The target is an aspartyl protease from Oscillatoriophycideae.

Target sequence: MIQGEFNNRGELFFEVGLISADGEIVPVMAMLDTGFTGWLAIDNQDADSLGWRNYNYTRDMQTARGEAQFNLYEGKVVIEEEEFTVEVLGGNELVNIILGVLWLRTKRLVVDFPMGVLTLG

Starting antibody Fv, with heavy (HC) and light (LC) chains each numbered sequentially: VH: QVQLVQSGAEVKKPGASVKVSCKAFGYTSTNGDIHWVRQAPGQGLEWVGWISMLVRQQRYAQKFQGRVTMTRDTSISTAYMELSRLRSDDTAVYYCARTDSSYIKGLGSWGQGTMVTVSS VL: DIQMTQSPSSVSASVGDRVTIACQASQYVDTKVNWYQQRPGKAPQLLIYKASNLHSGVPSRFSGSGSGTDFTLTINSLQPEDFATYYCQQYRNGLYTFGGGTKLEIK

Co-folded model of the target and the binder:
Amino acid sequence: MIQGEFNNRGELFFEVGLISADGEIVPVMAMLDTGFTGWLAIDNQDADSLGWRNYNYTRDMQTARGEAQFNLYEGKVVIEEEEFTVEVLGGNELVNIILGVLWLRTKRLVVDFPMGVLTLG
Amino acid sequence: QVQLVQSGAEVKKPGASVKVSCKAFGYTSTNGDIHWVRQAPGQGLEWVGWISMLVRQQRYAQKFQGRVTMTRDTSISTAYMELSRLRSDDTAVYYCARTDSSYIKGLGSWGQGTMVTVSS
Amino acid sequence: DIQMTQSPSSVSASVGDRVTIACQASQYVDTKVNWYQQRPGKAPQLLIYKASNLHSGVPSRFSGSGSGTDFTLTINSLQPEDFATYYCQQYRNGLYTFGGGTKLEIK
């Protein structure tokens, strides 16, 4: 179980690790977005900097601004010292690193604004 | 072993800005964050923020939001901290420090420190 | 933000003594606490990471313990080189906070 934080707009942030192709764990703040139906979305520049394998294949995904095209990568995420190899969607000009709903298949999300509680585990 | 070498001491007037550099030497296979930590004369340690040397992400202590900018130039393994609208209470030694690895989130490598003096 | 309250602010001790330094977080931080030693005129040095793990090259007379909000650094059988200032630090969610420090002085 990891503890997260709310930002001033009420968005849900957690610290997770991203494993570079060189094996280095890079700590990042990632936003949990239940409107994203995948594992991880990241900017293409950051996926490339991590050295993640680009499949040279794209996927169309529905967003609040309509359909958008994303590159596919294979990436590695660390949560509570456990490693996960996941499909990663790379977009252009993404401000946040995004965790999607697929994490919630096996991890419980608790969001309690009145009590200030935010956990994933 | 990673060695961190910082730019030299600075004397500034209130209202000015200062930019301190931190150059890493040695292994580059550990792409840990570069942290900035300051210590006013006779005082304790105060964390300013960190910048990732691999992804476009940084985080600042709330006290410094709006006054600090951390940047990096990965081609020369150098991180920068710029602090604007300086006040006399910003007088401190500014250290850069680096995690040994992302698993060991302790600051295992430290620069020599840069004295920044803010006086009228 | 998470505050770290460190106690005592100073302690006098003799070579061979056992010293315990405490640190309390204002919120739950799991085991995400480090301990540092700073000798006068020097940069800090990492002693303990993740509450209880000795950093490379740190003598076994140093130990750390705790989880949640209460953390302890213990120095068994003080040596002359141990007279320094000690800081705890939490790092939950990538936001780092130092305690106020404990100055360990020779009696």
């Amino acid at each position: 179980m990891i503890q997260g934080e709310f930002n001033n707009r009420g968005e849900l942030f957690f610290e997770v690790g991203l494993i570079s192709a060189d094996g280095e764990i890079v700590p990042v703040m990632a936003m949990l977005d239940t409107g994203f139906t995948g594992w991880l979305a990241i900017d293409n520049q950051d996926a490339d900097s991590l050295g993640w394998r680009n499949y040279n294949y794209t996927r169309d995904m529905q967003t609040a601004r309509g359909e958008a095209q994303f590159n596919l990568y294979e990436g590695k995420v660390v949560i509570e010292e456990e490693e996960f190899t996941v499909e990663v969607l790379g977009g252009n000009e993404l401000v946040n690193i995004i965790l999607g709903v697929l994490w919630l298949r096996t991890k419980r999300l608790v969001v309690d604004f009145p009590m200030g509680v935010l956990t994933l585990g | 072993q990673v060695q961190l070498v910082q730019s030299g001491a600075e004397v500034k007037k209130p209202g000015a800005s200062v930019k301190v550099s931190c150059k890493a030497f040695g292994y580059t296979s550990t792409n840990g964050d570069i942290h900035w930590v300051r210590q006013a004369p006779g005082q304790g340690l105060e964390w300013v923020g960190w910048i990732s040397m691999l992804v476009r992400q940084q985080r600042y202590a709330q006290k410094f939001q709006g006054r600090v900018t951390m940047t990096r130039d990965t081609s020369i393994s150098t991180a920068y901290m710029e602090l604007s609208r300086l006040r006399s209470d910003d007088t401190a030694v500014y250290y850069c420090a680096r995690t040994d690895s992302s698993y060991i989130k302790g600051l295992g490598s430290w620069g020599q420190g840069t004295m920044v003096t803010v006086s009228s | 933000d998470i505050q770290m309250t460190q106690s005592p602010s100073s302690v006098s001790a003799s070579v061979g003594d056992r010293v315990t330094i405490a640190c309390q977080a204002s919120q739950y931080v799991d085991t995400k606490v480090n301990w540092y030693q700073q000798r006068p005129g020097k940069a800090p040095q990492l002693l303990i990471y993740k509450a209880s793990n000795l950093h490379s090259g740190v003598p076994s007379r140093f130990s750390g313990s705790g989880s949640g909000t209460d953390f302890t650094l213990t120095i068994n059988s003080l040596q002359p080189e141990d007279f320094a200032t000690y800081y705890c630090q939490q790092y939950r969610n990538g936001l780092y906070t130092f305690g106020g420090g404990t100055k360990l002085e020779i009696k």

All structures and effects on binding described here are computed predictions, not measurements.

## Design 1: HC Q57W

HC Q57W is predicted to make the binder far inferior to the running best, the starting design. Gln57, in CDR-H2, rests against target Val28 and Met29 and hydrogen-bonds to the Met29 backbone. With tryptophan, no reliable binding pose emerges. The bulky ring probably cannot reproduce the slender amide's bond.

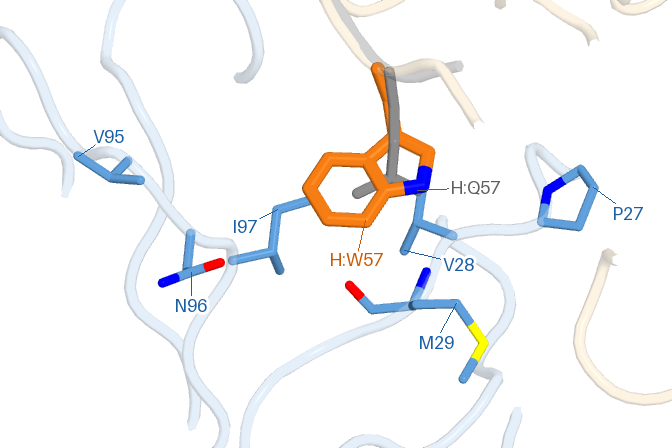
HC Q57W is shown with the old side chain in gray, the new one in orange and target residues, including Val28 and Met29, in blue. In every panel, a dashed line is a polar contact in that particular model; the description keeps to bonds found in a majority of the models.

## Design 2: HC Q57L

Given HC Q57L, binding is expected to be greatly diminished, and the complex cannot be modelled with confidence. Leucine is close to glutamine in size, but its side chain cannot hydrogen-bond to target Met29. This suggests that the position needs polarity as well as fit.

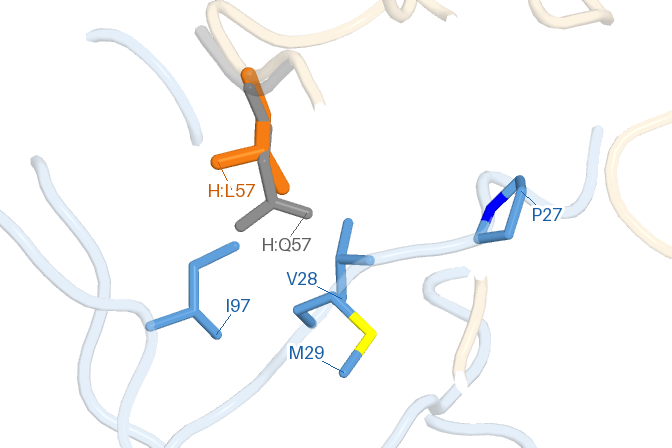
HC Q57L is laid onto the earlier design's pose, beside target Val28 and Met29.

## Design 3: LC N93L

In the prediction, LC N93L renders the binder much less sticky toward the target. Asn93, in CDR-L3, hydrogen-bonds to the backbone of target Gln3 and lies against Gly4. The leucine variant has no dependable pose, plausibly because it keeps asparagine's approximate shape but lacks its amide.

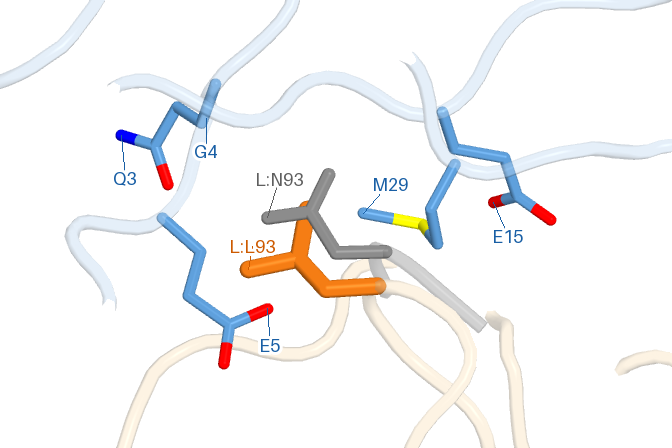
LC N93L is shown near target Gln3, Gly4 and Met29.

## Design 4: HC R56Y

For predicted binding, HC R56Y falls far below the running best. Arg56, in CDR-H2, forms salt bridges with target Asp43 and Asp46, plus a backbone hydrogen bond to Asp46. With tyrosine, the binder's placement is uncertain. A neutral ring is presumably a poor partner for this acidic patch.

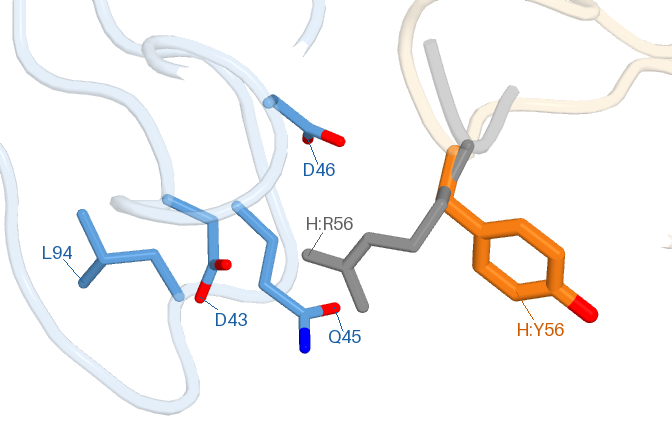
HC R56Y is shown with target Asp43, Gln45 and Asp46.

## Design 5: LC R92K

With LC R92K, much weaker binding is expected. Arg92, in CDR-L3, leans on target Gln3, while the lysine variant yields no trustworthy pose. Lysine preserves the positive charge, and the contacts do not explain so large an effect.

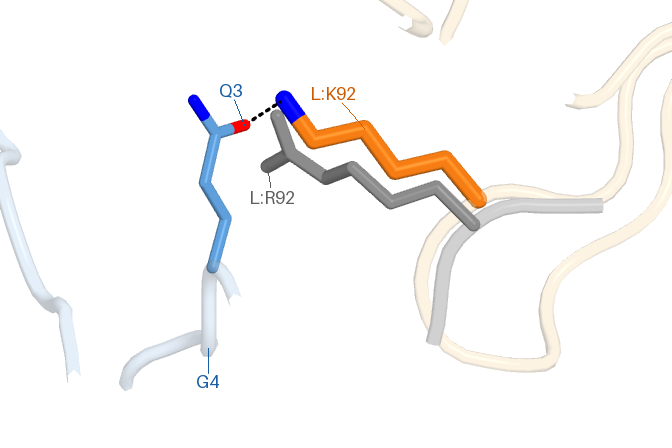
LC R92K appears beside target Gln3 and Gly4.

## Design 6: LC R92Q

As modelled, LC R92Q makes the binder stickier toward the target. Where arginine only rests against target Gln3, glutamine forms a hydrogen bond with it. An amide can both donate and accept such bonds, which may suit this neutral, polar neighbour better than either arginine or lysine does. This design becomes the running best.

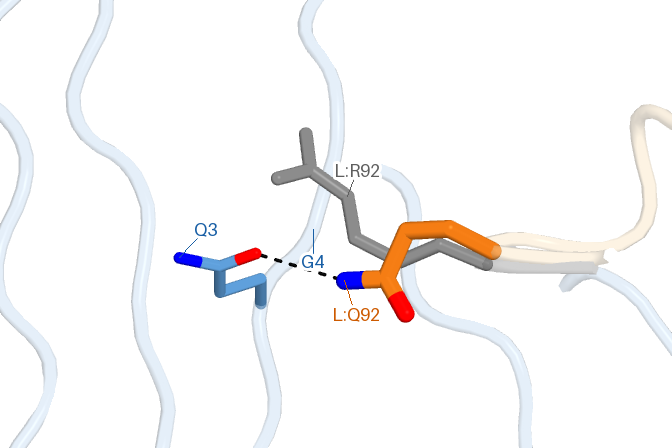
LC R92Q appears beside target Gln3 and Gly4.

## Design 7: HC N31G

HC N31G leaves predicted binding about on par with the running best. Asn31, in CDR-H1, sits against target Glu24, whereas glycine makes a backbone hydrogen bond to it. One contact seems to offset the other, and the mutation is not kept.

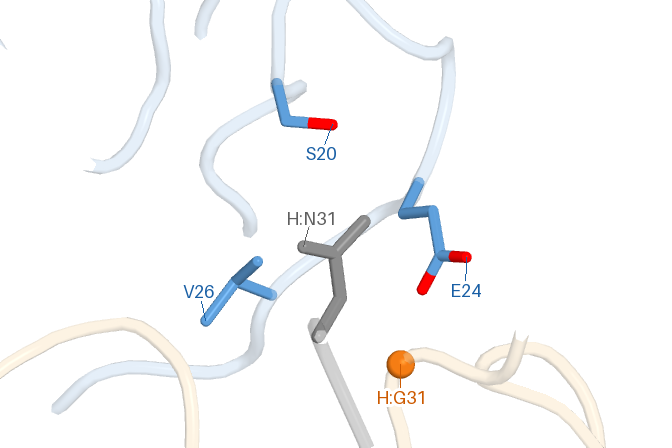
HC N31G is shown near target Ser20, Glu24 and Val26.

## Design 8: LC G94S

Given LC G94S, improved binding is expected. Gly94, in CDR-L3, makes a backbone hydrogen bond to target Glu15. Serine retains it and adds a side-chain bond, and this pairing of hydroxyl and carboxylate probably explains the gain. Nearby, LC Asn93 settles against target Met29, while LC Gln92 loses its bond to target Gln3. The mutation is carried forward with LC R92Q.

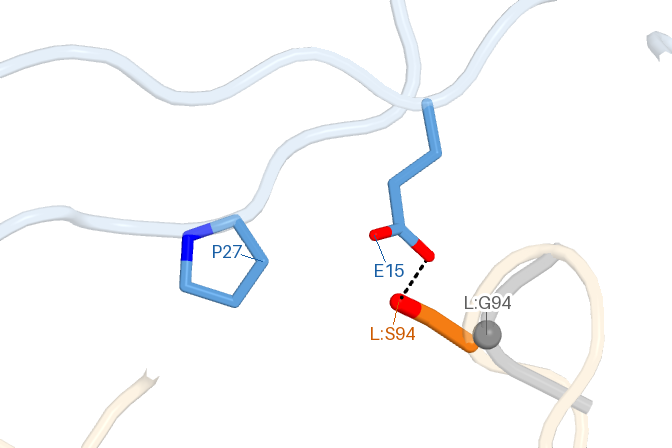
LC G94S is shown with target Glu15 and Pro27.

## Design 9: HC N31G with LC Ser94

On the updated running best, HC N31G leaves the modelled binder about as sticky as before. Glycine again trades packing against target Glu24 for a backbone hydrogen bond, and HC Ser29 now also bonds to Glu24. Added hydrogen bonds need not help, perhaps because they displace bonds to water. Asn31 stays.

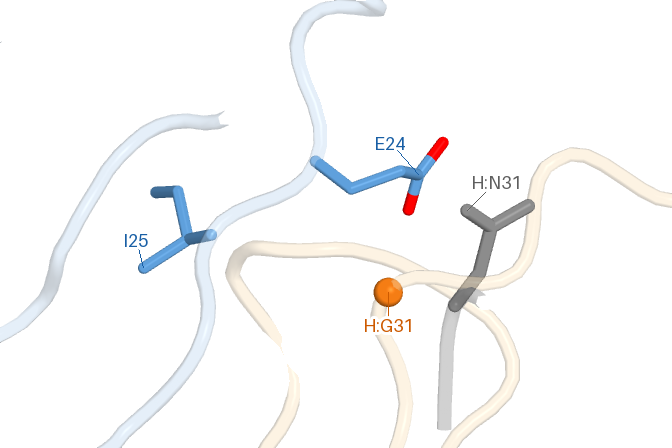
HC N31G is shown near target Glu24 and Ile25.

## Design 10: HC D33P

HC D33P is predicted to make the binder superior to the running best. Asp33, in CDR-H1, only grazes target Pro27, whereas proline packs against it. A nonpolar ring likely suits that surface better than a carboxylate, which is costly to shield from water. HC Asn31 also switches from packing against target Glu24 to a backbone hydrogen bond with it. The mutation joins the running best.

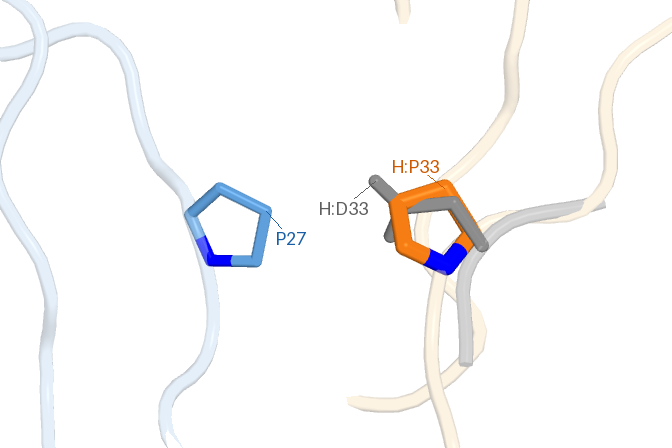
HC D33P appears beside target Pro27.

## Design 11: HC Q57I

With HC Q57I, binding is expected to drop sharply. Isoleucine still touches target Val28 and reaches Ile97, but gives up both the packing and the backbone hydrogen bond at Met29. Target Glu24 meanwhile loses its bond with HC Asn31 and gains one with HC Ser102. Together with tryptophan and leucine, this result suggests that hydrophobic contact cannot replace the amide, and Gln57 stays.

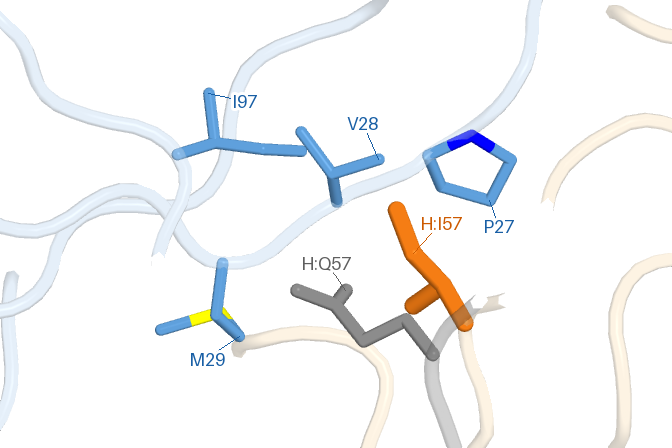
HC Q57I is shown with target Val28, Met29 and Ile97.

## Design 12: LC N93F

LC N93F renders the binder less sticky in the prediction. In the running best, Asn93 lies against target Met29, while phenylalanine instead spreads across Gln3, Gly4 and Glu5. As with leucine, a hydrophobic side chain may be ill suited to this polar stretch, so asparagine is retained.

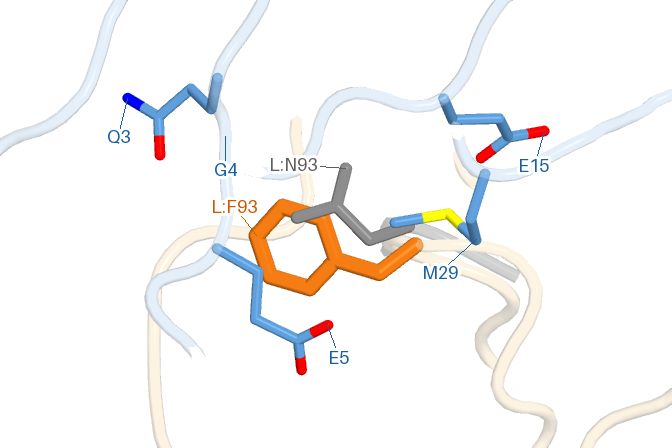
LC N93F is shown with target Gln3, Gly4, Glu5 and Met29.

## Design 13: LC S94R

In computed binding, LC S94R is far inferior to the running best. Arginine presses against target Glu15, Pro27 and Met29, but loses serine's hydrogen bonds to Glu15 and forms no salt bridge in return. HC Ser102 also loses its bond to the backbone of target Ile25. Despite its complementary charge, arginine is probably too large for the site, and Ser94 stays.

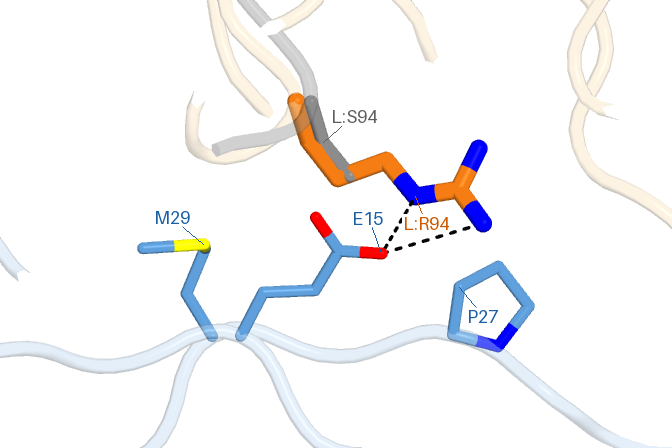
LC S94R is shown near target Glu15, Pro27 and Met29.

## Design 14: HC Y103L

Given HC Y103L, expected binding is essentially unaltered. Tyr103, in CDR-H3, rests on target Ile25, which leucine scarcely reaches, and HC Leu54 also loses contact with target Val26. This packing appears to contribute little. The mutation is not adopted.

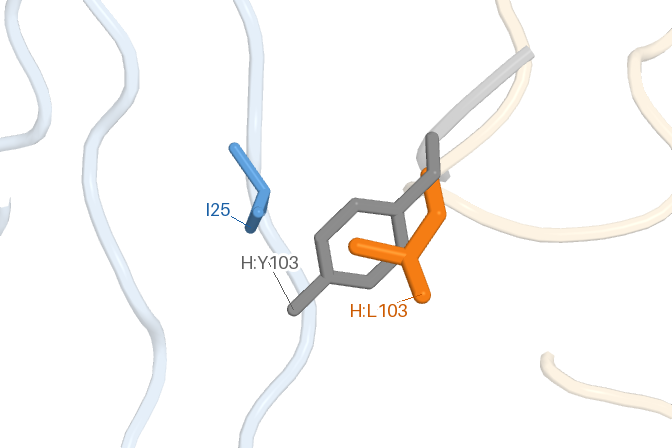
HC Y103L appears beside target Ile25.

## Design 15: HC S29E

HC S29E makes the modelled binder neither appreciably more nor less sticky. At this CDR-H1 position, serine and glutamate alike only brush target Glu24. The site is probably too peripheral for the like charges to repel much, and the running best is unchanged.

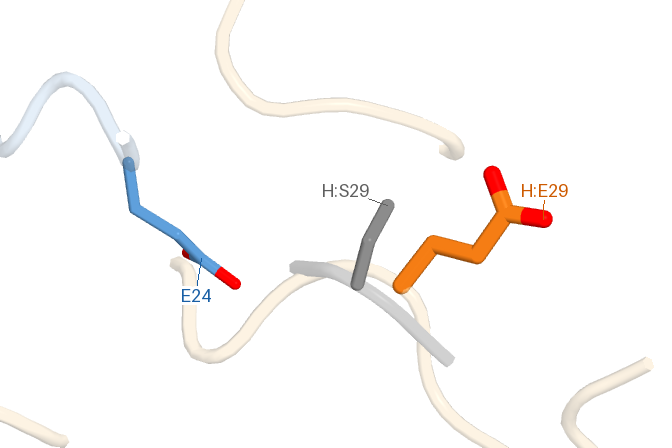
HC S29E appears beside target Glu24.

## What the target wants from a binder

The overall best is Design 10, which combines LC R92Q, LC G94S and HC D33P. It has a confidently modelled interface and is predicted to bind far better than the starting design.

Final sequence: VH: QVQLVQSGAEVKKPGASVKVSCKAFGYTSTNGPIHWVRQAPGQGLEWVGWISMLVRQQRYAQKFQGRVTMTRDTSISTAYMELSRLRSDDTAVYYCARTDSSYIKGLGSWGQGTMVTVSS VL: DIQMTQSPSSVSASVGDRVTIACQASQYVDTKVNWYQQRPGKAPQLLIYKASNLHSGVPSRFSGSGSGTDFTLTINSLQPEDFATYYCQQYQNSLYTFGGGTKLEIK

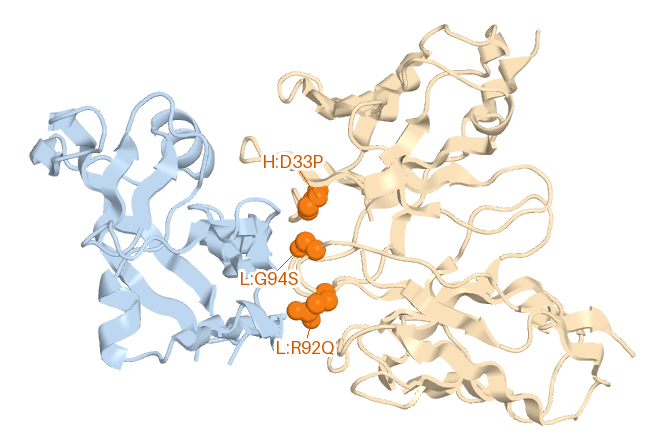
The final complex is shown with the target in pale blue, the binder in pale orange and the side chains that differ from the start as orange spheres.

The predictions favor precisely placed polar groups. In CDR-H2, they call for glutamine at HC 57 to bond with the backbone of target Met29, and arginine at HC 56 to pair with target Asp43 and Asp46. In CDR-L3, they prefer a small hydroxyl at LC 94 facing target Glu15, asparagine at LC 93, and glutamine over a positive residue at LC 92, although its bond to target Gln3 does not persist. Against target Pro27, they prefer a compact, nonpolar proline to aspartate at HC 33.

HC Leu54 and Val55 supply further packing, while HC Arg59, HC Lys105 and LC Lys50 form salt bridges with target Glu5, Glu15 and Glu81, respectively. No design tests these binder positions.

The predictions disfavor hydrophobic replacements for the amides at HC 57 and LC 93, tyrosine at HC 56, lysine at LC 92 and a long arginine at LC 94. They are largely indifferent to the mutations tried at HC 29, 31 and 103.